Nanobody recognition of a clostridial winged helix-turn-helix regulator

The binder covered a largely helical surface on a winged helix-turn-helix transcriptional regulator from Clostridia, where glutamates lay among aromatic and aliphatic side chains. All structures and binding effects described here are model predictions, not experimental findings.

Target sequence: MPDIIDIWIHMKAILRSARQIVNSELASLNLTGAEGDIIFHLLSKSGGLSQENLAERLDIGKAAISRTVNSLDVKGYIHRERQADDSRTYCVTLTDTAKDASEKIEHAYKVVYETALQGIGESEFQRFDRLLGKVYKNLNS

Starting nanobody, numbered sequentially rather than by an antibody scheme: QVQLVESGGGLVQAEGSLRLSCLVSGDVLFVFEMGWYRQAPGKQREFVARIFFSGLINYADSVRGRFTISKDNSKKTLYLQMGSLQPEDTAVYYCRLDSSSDYWGQGTQVTVSS

A model of the two together, with the target as the first chain:
Amino acid sequence: MPDIIDIWIHMKAILRSARQIVNSELASLNLTGAEGDIIFHLLSKSGGLSQENLAERLDIGKAAISRTVNSLDVKGYIHRERQADDSRTYCVTLTDTAKDASEKIEHAYKVVYETALQGIGESEFQRFDRLLGKVYKNLNS
Amino acid sequence: QVQLVESGGGLVQAEGSLRLSCLVSGDVLFVFEMGWYRQAPGKQREFVARIFFSGLINYADSVRGRFTISKDNSKKTLYLQMGSLQPEDTAVYYCRLDSSSDYWGQGTQVTVSS
């Protein structure tokens, strides 16, 4: 009989462990996991994303996204540009430095998913995803 | 028991088009990175196109603008749409699934005649 408290403890530990793997994989690029998350979400977005959209996707506050985006800018991984139709909104795009590192960044997240899903088949994963989605909706309705 | 089966190869004239398919079967998650490679006679296998986990797509310089990679998760199928084919594109084309294990298909022959 699973203990309901253990479910929440496991969820928190899963997120911490995934972050540690990403940190380890990205250390040679001098990137934190938080910085890697931003780059990863931009890899398939050729036009970039607004700083506001990034905060929503990553479920982090305005201060945290601002600090992380600023760090990436200083490190040369992103550009920030004001959007022409909204002078208070910044669009965040990847630099050539980030694009050149794209395969290593992809690999970091691949390692997380390959490690986490080892021994889990397609039908089990689909059931897991469906249940997780239901829990998410219950907590966010 | 993971299998990758390529199809859609054949003989085509220069400037022609072909669409390759790679059906993935077996107990493997289809979300990991997949790609196409090719091997011409007497040459080493070379990269053609890849879809990464994030949805990022890379092409070899030699095929950029002429080839399009895509996948259909519901059908567990990877595609390569090849346009403006030239004789130097003649090769056996292989599908790859790069997960915790490295899976390859048997290959499908593409021959482009002048």
């Amino acid at each position: 009989m699973p203990d309901i408290i253990d479910i929440w403890i496991h969820m928190k530990a899963i997120l911490r462990s995934a972050r540690q793997i990403v940190n380890s994989e990205l250390a040679s690029l001098n990137l934190t996991g938080a910085e890697g998350d931003i780059i990863f979400h931009l890899l398939s977005k050729s036009g970039g994303l607004s700083q506001e959209n990034l905060a929503e996707r990553l479920d982090i506050g305005k201060a945290a996204i601002s600090r992380t985006v600023n760090s990436l800018d200083v490190k040369g991984y992103i550009h920030r540009e004001r959007q022409a139709d909204d002078s208070r909104t910044y669009c965040v795009t990847l630099t050539d430095t980030a694009k050149d590192a794209s395969e290593k960044i992809e690999h970091a997240y691949k390692v997380v998913y390959e490690t986490a899903l080892q021994g889990i088949g397609e039908s089990e994963f689909q059931r897991f995803d469906r249940l997780l989605g239901k829990v998410y909706k219950n907590l966010n309705s | 028991q993971v299998q990758l089966v390529e199809s859609g190869g054949g003989l085509v004239q220069a400037e022609g088009s072909l669409r390759l398919s790679c059906l993935v079967s077996g107990d493997v998650l289809f979300v990991f990175e997949m790609g196409w490679y090719r091997q011409a006679p007497g040459k080493q296998r070379e990269f053609v196109a890849r879809i990464f986990f994030s949805g990022l797509i890379n092409y070899a310089d030699s095929v950029r603008g002429r080839f399009t990679i895509s996948k259909d998760n519901s059908k567990k199928t990877l595609y390569l749409q090849m346009g403006s084919l030239q004789p130097e594109d003649t090769a056996v084309y292989y599908c790859r699934l790069d997960s915790s294990s490295d899976y390859w298909g048997q290959g499908t022959q593409v021959t482009v005649s002048s």

At the outset, the nanobody's CDR1 rested against target residues Y113, E114, L117, E122 and F125. Its CDR2 met F40, L43, E103, E106 and Y113, and its CDR3 formed a salt bridge with K110. Every replacement was made in the nanobody, and each design was compared with the parent, the best design up to that point.

1. Once E33->W was in the sequence, predicted affinity was lower. E33, in CDR1, had only grazed target K110, and the tryptophan design could not be placed reliably on the target. The indole may have been too bulky, but so slight an original contact explained little. The parent was kept.

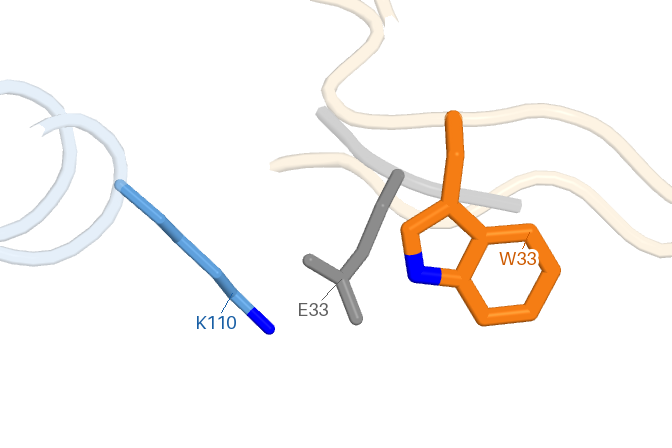
E33->W beside target K110, with the old side chain gray, the new one orange and target residues blue. Each close-up shows one of several predicted models, with close polar atoms joined by dashes; the text goes by what most predictions agree on, which may be fewer bonds.

2. On this prediction, F32->L + S99->D made binding weaker. F32 in CDR1 had packed against target Y113 and E114, while S99 in CDR3 lay at the fringe of K110 and E114. No dependable binding mode emerged. Losing an aromatic face or bringing an acid near E114 could each have been responsible, and neither replacement was retained.

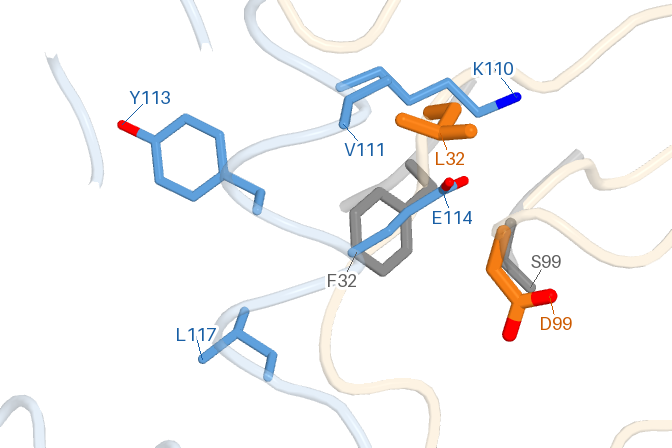
F32->L + S99->D laid onto the parent's pose, with target K110, Y113, E114 and L117.

3. The L29->Y design was predicted to perform better than the parent. In CDR1, leucine had packed against target L117, E122 and F125. Tyrosine lay along F125, Q126 and D129, hydrogen-bonded to D129 and made a backbone hydrogen bond with E122. A ring with a polar tip probably suited this partly aromatic, partly acidic patch. Binder F30 also gained contact with F125, and binder S99 and S100 formed hydrogen bonds to E122. This design became the parent.

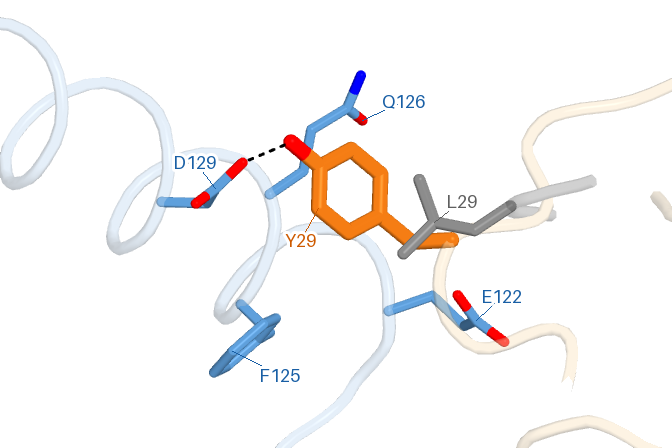
L29->Y with target E122, F125, Q126 and D129, the old binder laid onto the new pose.

4. Under N58->K + S100->R, computed affinity went up. In CDR2, N58 had hydrogen-bonded to target E103, whereas lysine formed a salt bridge there and a hydrogen bond to S102. In CDR3, S100 had bonded to target E122, whereas arginine reached the backbone of L117 and I120, where a helix gives way to a loop. Binder D27 gained packing on E122, while the F30 and S99 contacts from design 3 were lost. Long cationic donors plausibly suited this acidic surface, though their separate contributions were unknown. Both were carried forward.

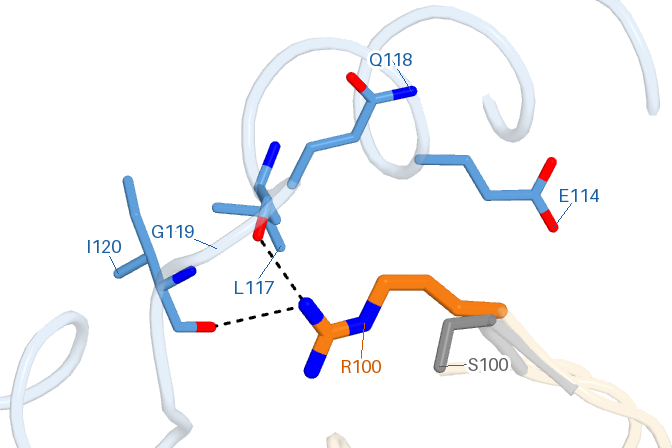
S100->R with target E114, L117, Q118 and I120, the old binder laid onto the new pose.

5. The predicted effect of F32->I + K58->R on target engagement was a large reduction. F32 had packed against target Y113, and K58 had engaged S102 and E103. The new design had no trustworthy pose. Because arginine conserved the charge, suspicion fell on the loss of the ring, as in design 2, but neither replacement was tested alone. The parent stood.

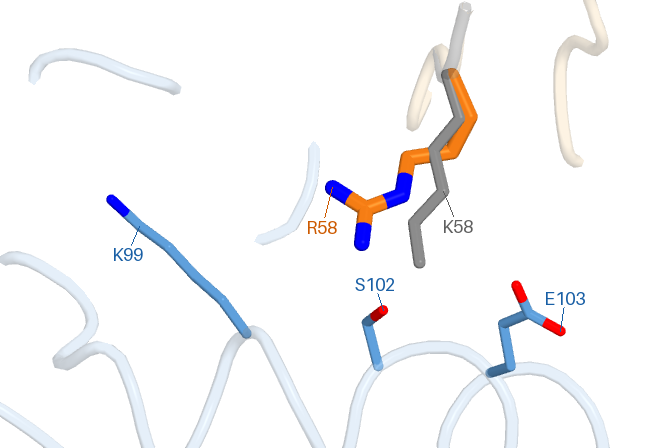
K58->R laid onto the parent's pose, with target K99, S102 and E103.

6. With F52->G + L56->D in CDR2, predicted affinity was higher. F52 had packed against target E103 and E106, and glycine hardly reached E106. Aspartate kept leucine's contact with target L43 and added packing and a hydrogen bond at S102, despite lying near the like-charged E106. Binder R50 gained a salt bridge to E106, and binder F53 packed against the same glutamate, perhaps because removing the ring let the loop settle differently. These gains apparently outweighed the loss of the K58 salt bridge and of a backbone hydrogen bond between binder S54 and target S44, as well as binder E33 approaching the acidic E103. The pair entered the parent together.

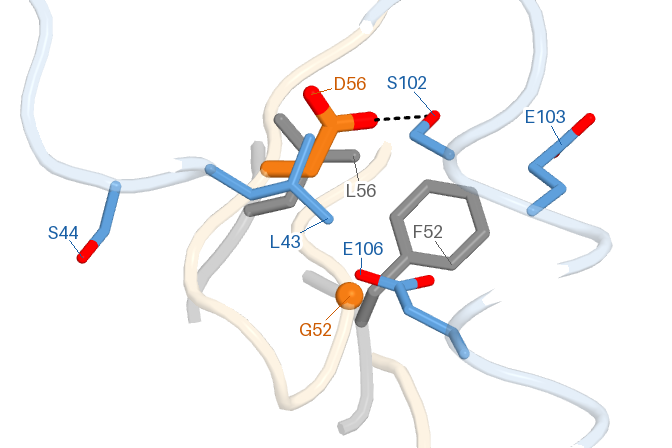
F52->G + L56->D with target L43, S44, S102, E103 and E106.

7. According to the model, G52->H made binding much weaker. Glycine had made only marginal contact with target E106, and histidine yielded no credible complex. Phenylalanine had been accommodated here earlier, so size alone was an incomplete explanation. Possibly the loop, as arranged with D56, no longer had room for a ring. Glycine stayed.

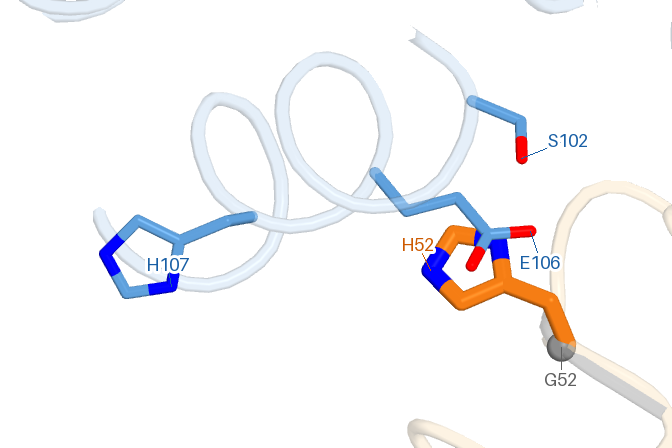
G52->H laid onto the parent's pose, with target S102, E106 and H107.

8. The D27->Y + S99->G design was predicted to perform far worse than the parent. D27 in CDR1 had brushed target E122 and S123, and S99 had brushed E122. The variant could not be positioned with confidence, a result these faint contacts did not explain. Both replacements were dropped.

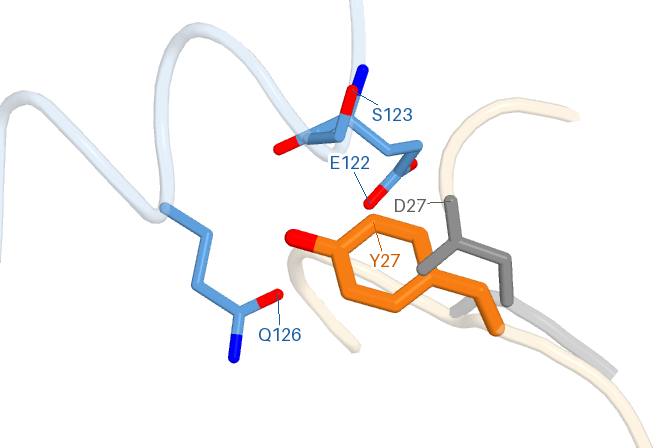
D27->Y laid onto the parent's pose, with target E122, S123 and Q126.

9. Under Y29->Q + G55->Y, modelled affinity fell sharply. Y29 had spanned target F125, Q126 and D129, while G55 in CDR2 lay lightly against L43, S44 and E106. No reliable pose was found. Glutamine lacked the ring that had rested on F125, and tyrosine at 55 may have crowded or distorted its loop. The parent was unchanged.

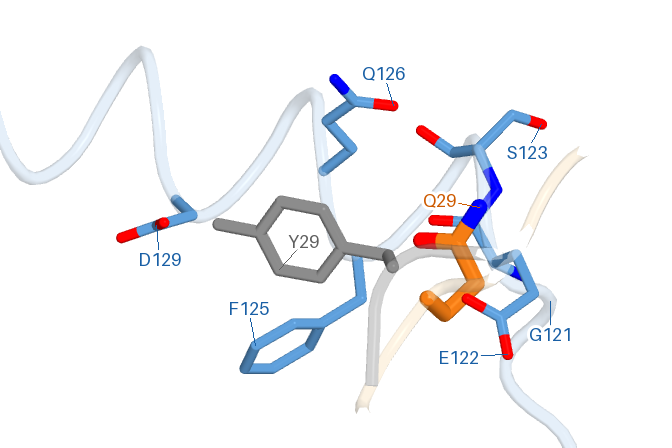
Y29->Q laid onto the parent's pose, with target E122, F125, Q126 and D129.

10. The computed effect of S54->G + D56->N was greatly reduced engagement. S54 in CDR2 had packed against target F40, L43 and E106 and hydrogen-bonded to E106 through side chain and backbone. Glycine merely skimmed F40, S44 and E106. Asparagine kept the L43 contact and the hydrogen bond to S102 while removing a charge near E106. Binder K58 regained its salt bridge with E103 but lost its bond to S102. Since the electrostatics looked easier, losing the serine was the likelier cause, although it was not isolated. Neither replacement was adopted.

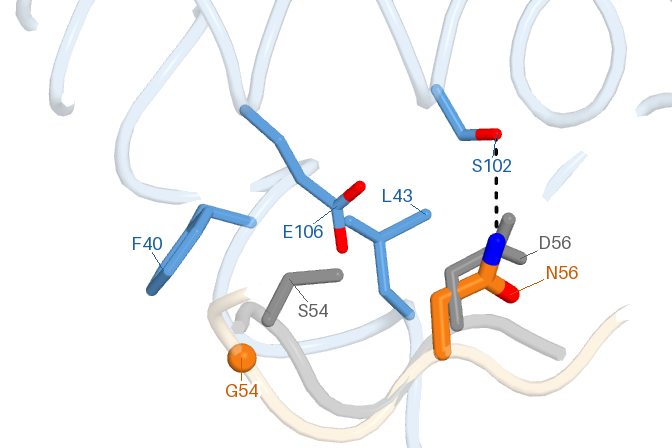
S54->G + D56->N with target F40, L43, S102 and E106.

11. Once G55->I + D98->V was in place, expected affinity was much lower. G55 had little direct contact, but D98 in CDR3 had formed a salt bridge with target K110. The resulting pose was too uncertain to interpret. Valine could not pair with the lysine, and a branched residue at 55 may have strained CDR2. The parent was retained.

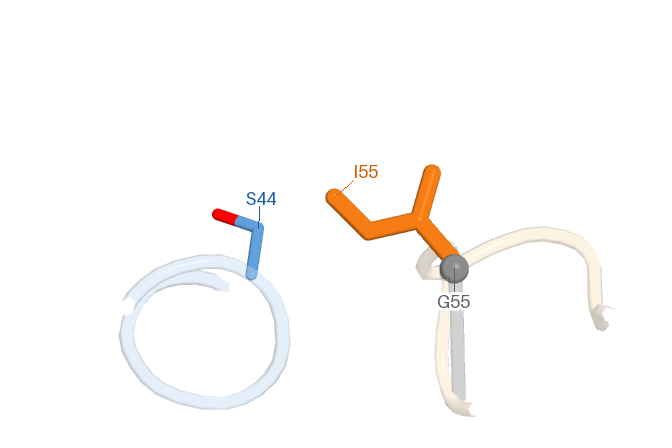
G55->I beside target S44.

12. On this prediction, S54->V alone made binding far weaker. No convincing complex replaced the one in which serine had fitted among target F40, L43 and E106. Valine was larger and had no hydroxyl to offer E106. Together with design 10, this suggested a need for a small hydrogen-bond donor, and serine remained.

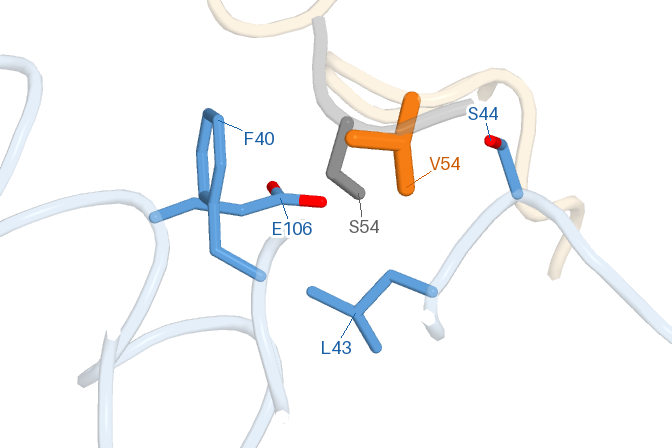
S54->V with target F40, L43, S44 and E106.

13. In the model, the Y29->T + G52->P design performed far worse than the parent, and its placement was unresolved. Threonine was probably too short to reproduce tyrosine's reach from target F125 to D129. Proline would have constrained the backbone where glycine had just touched E106. Either could have accounted for the result, and both were discarded.

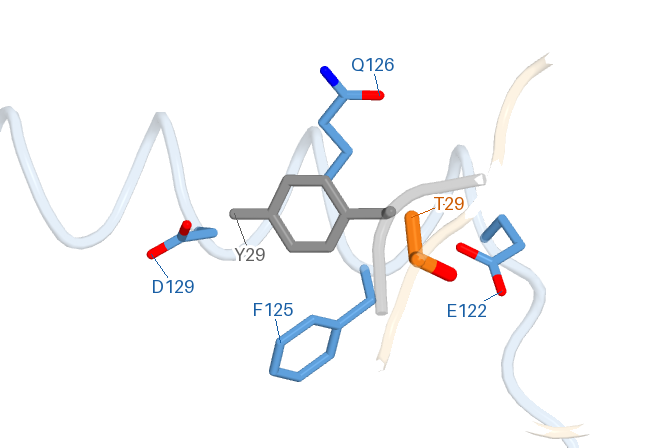
Y29->T laid onto the parent's pose, with target E122, F125, Q126 and D129.

14. Under Y29->H + S54->K, predicted affinity dropped steeply, and no dependable pose remained. Histidine offered a ring, but a shorter reach toward target D129. Lysine complemented the charge of target E106, yet was probably too long for the space serine had occupied beside F40 and L43. The effects could not be separated, and the parent was kept.

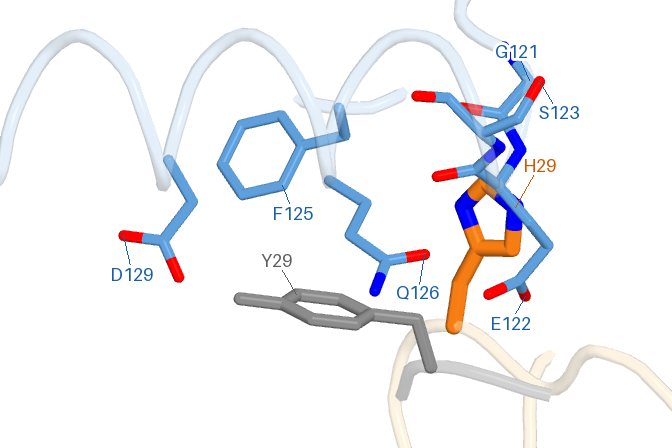
Y29->H laid onto the parent's pose, with target E122, F125, Q126 and D129.

15. The modelled effect of Y29->N + K58->R was a large loss of engagement. Like lysine, arginine hydrogen-bonded to target S102 and the backbone of K99 and packed against E103. Asparagine hydrogen-bonded to target E122 and Q126 and still touched F125, but did not reach D129. Binder F30 lost its contacts with L117 and E122, and binder F53 left Y113. The pattern pointed toward position 29, without proving it, and the pair was rejected.

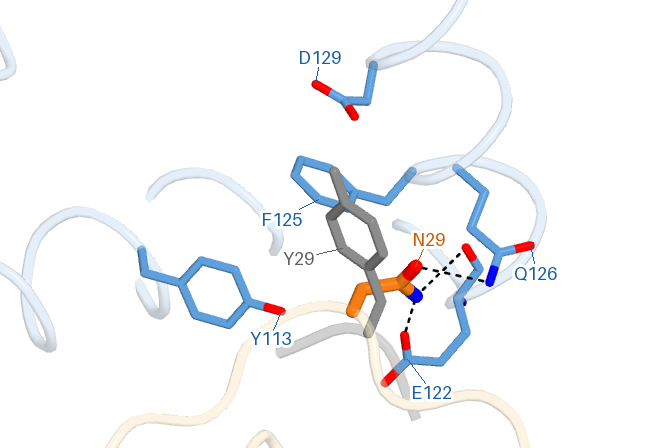
Y29->N with target Y113, E122, F125, Q126 and D129.

Design 6 was the best overall, carrying L29->Y + F52->G + L56->D + N58->K + S100->R. Its predicted binding was far better than that of the starting nanobody, and its interface was modelled with moderate confidence.

Final sequence: QVQLVESGGGLVQAEGSLRLSCLVSGDVYFVFEMGWYRQAPGKQREFVARIGFSGDIKYADSVRGRFTISKDNSKKTLYLQMGSLQPEDTAVYYCRLDSRSDYWGQGTQVTVSS

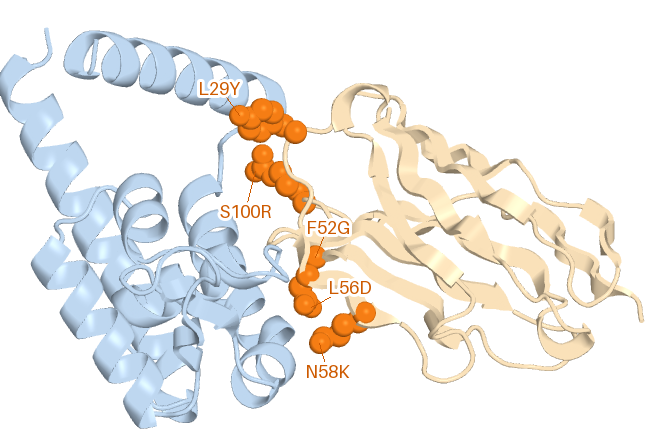
The whole final complex, with the target pale blue, the binder pale orange and side chains that differ from the start as orange spheres.

For this target, the predictions favored aromatic packing bordered by well-placed polar groups. The clearest preferences, each supported by a single replacement, were tyrosine at binder position 29 to span target F125 to D129, serine at 54 to bond with E106, and glycine over histidine at 52 alongside D56. Binder F30, F32 and F53 covered the target's L117, F125, Y113, Y109 and F40. Binder R50 paired with E103 and E106, D98 paired with K110, and D56 accepted a hydrogen bond from S102. Long basic side chains at 58 and 100 reached the target backbone.

The predictions disfavored tryptophan at 33 and valine at 54. On the weaker evidence of paired replacements, they also disfavored shorter polar residues at 29, aliphatic residues at 32, bulk at 55 and loss of the acid at 98. Even positions that scarcely touched the target often appeared to have little room for change.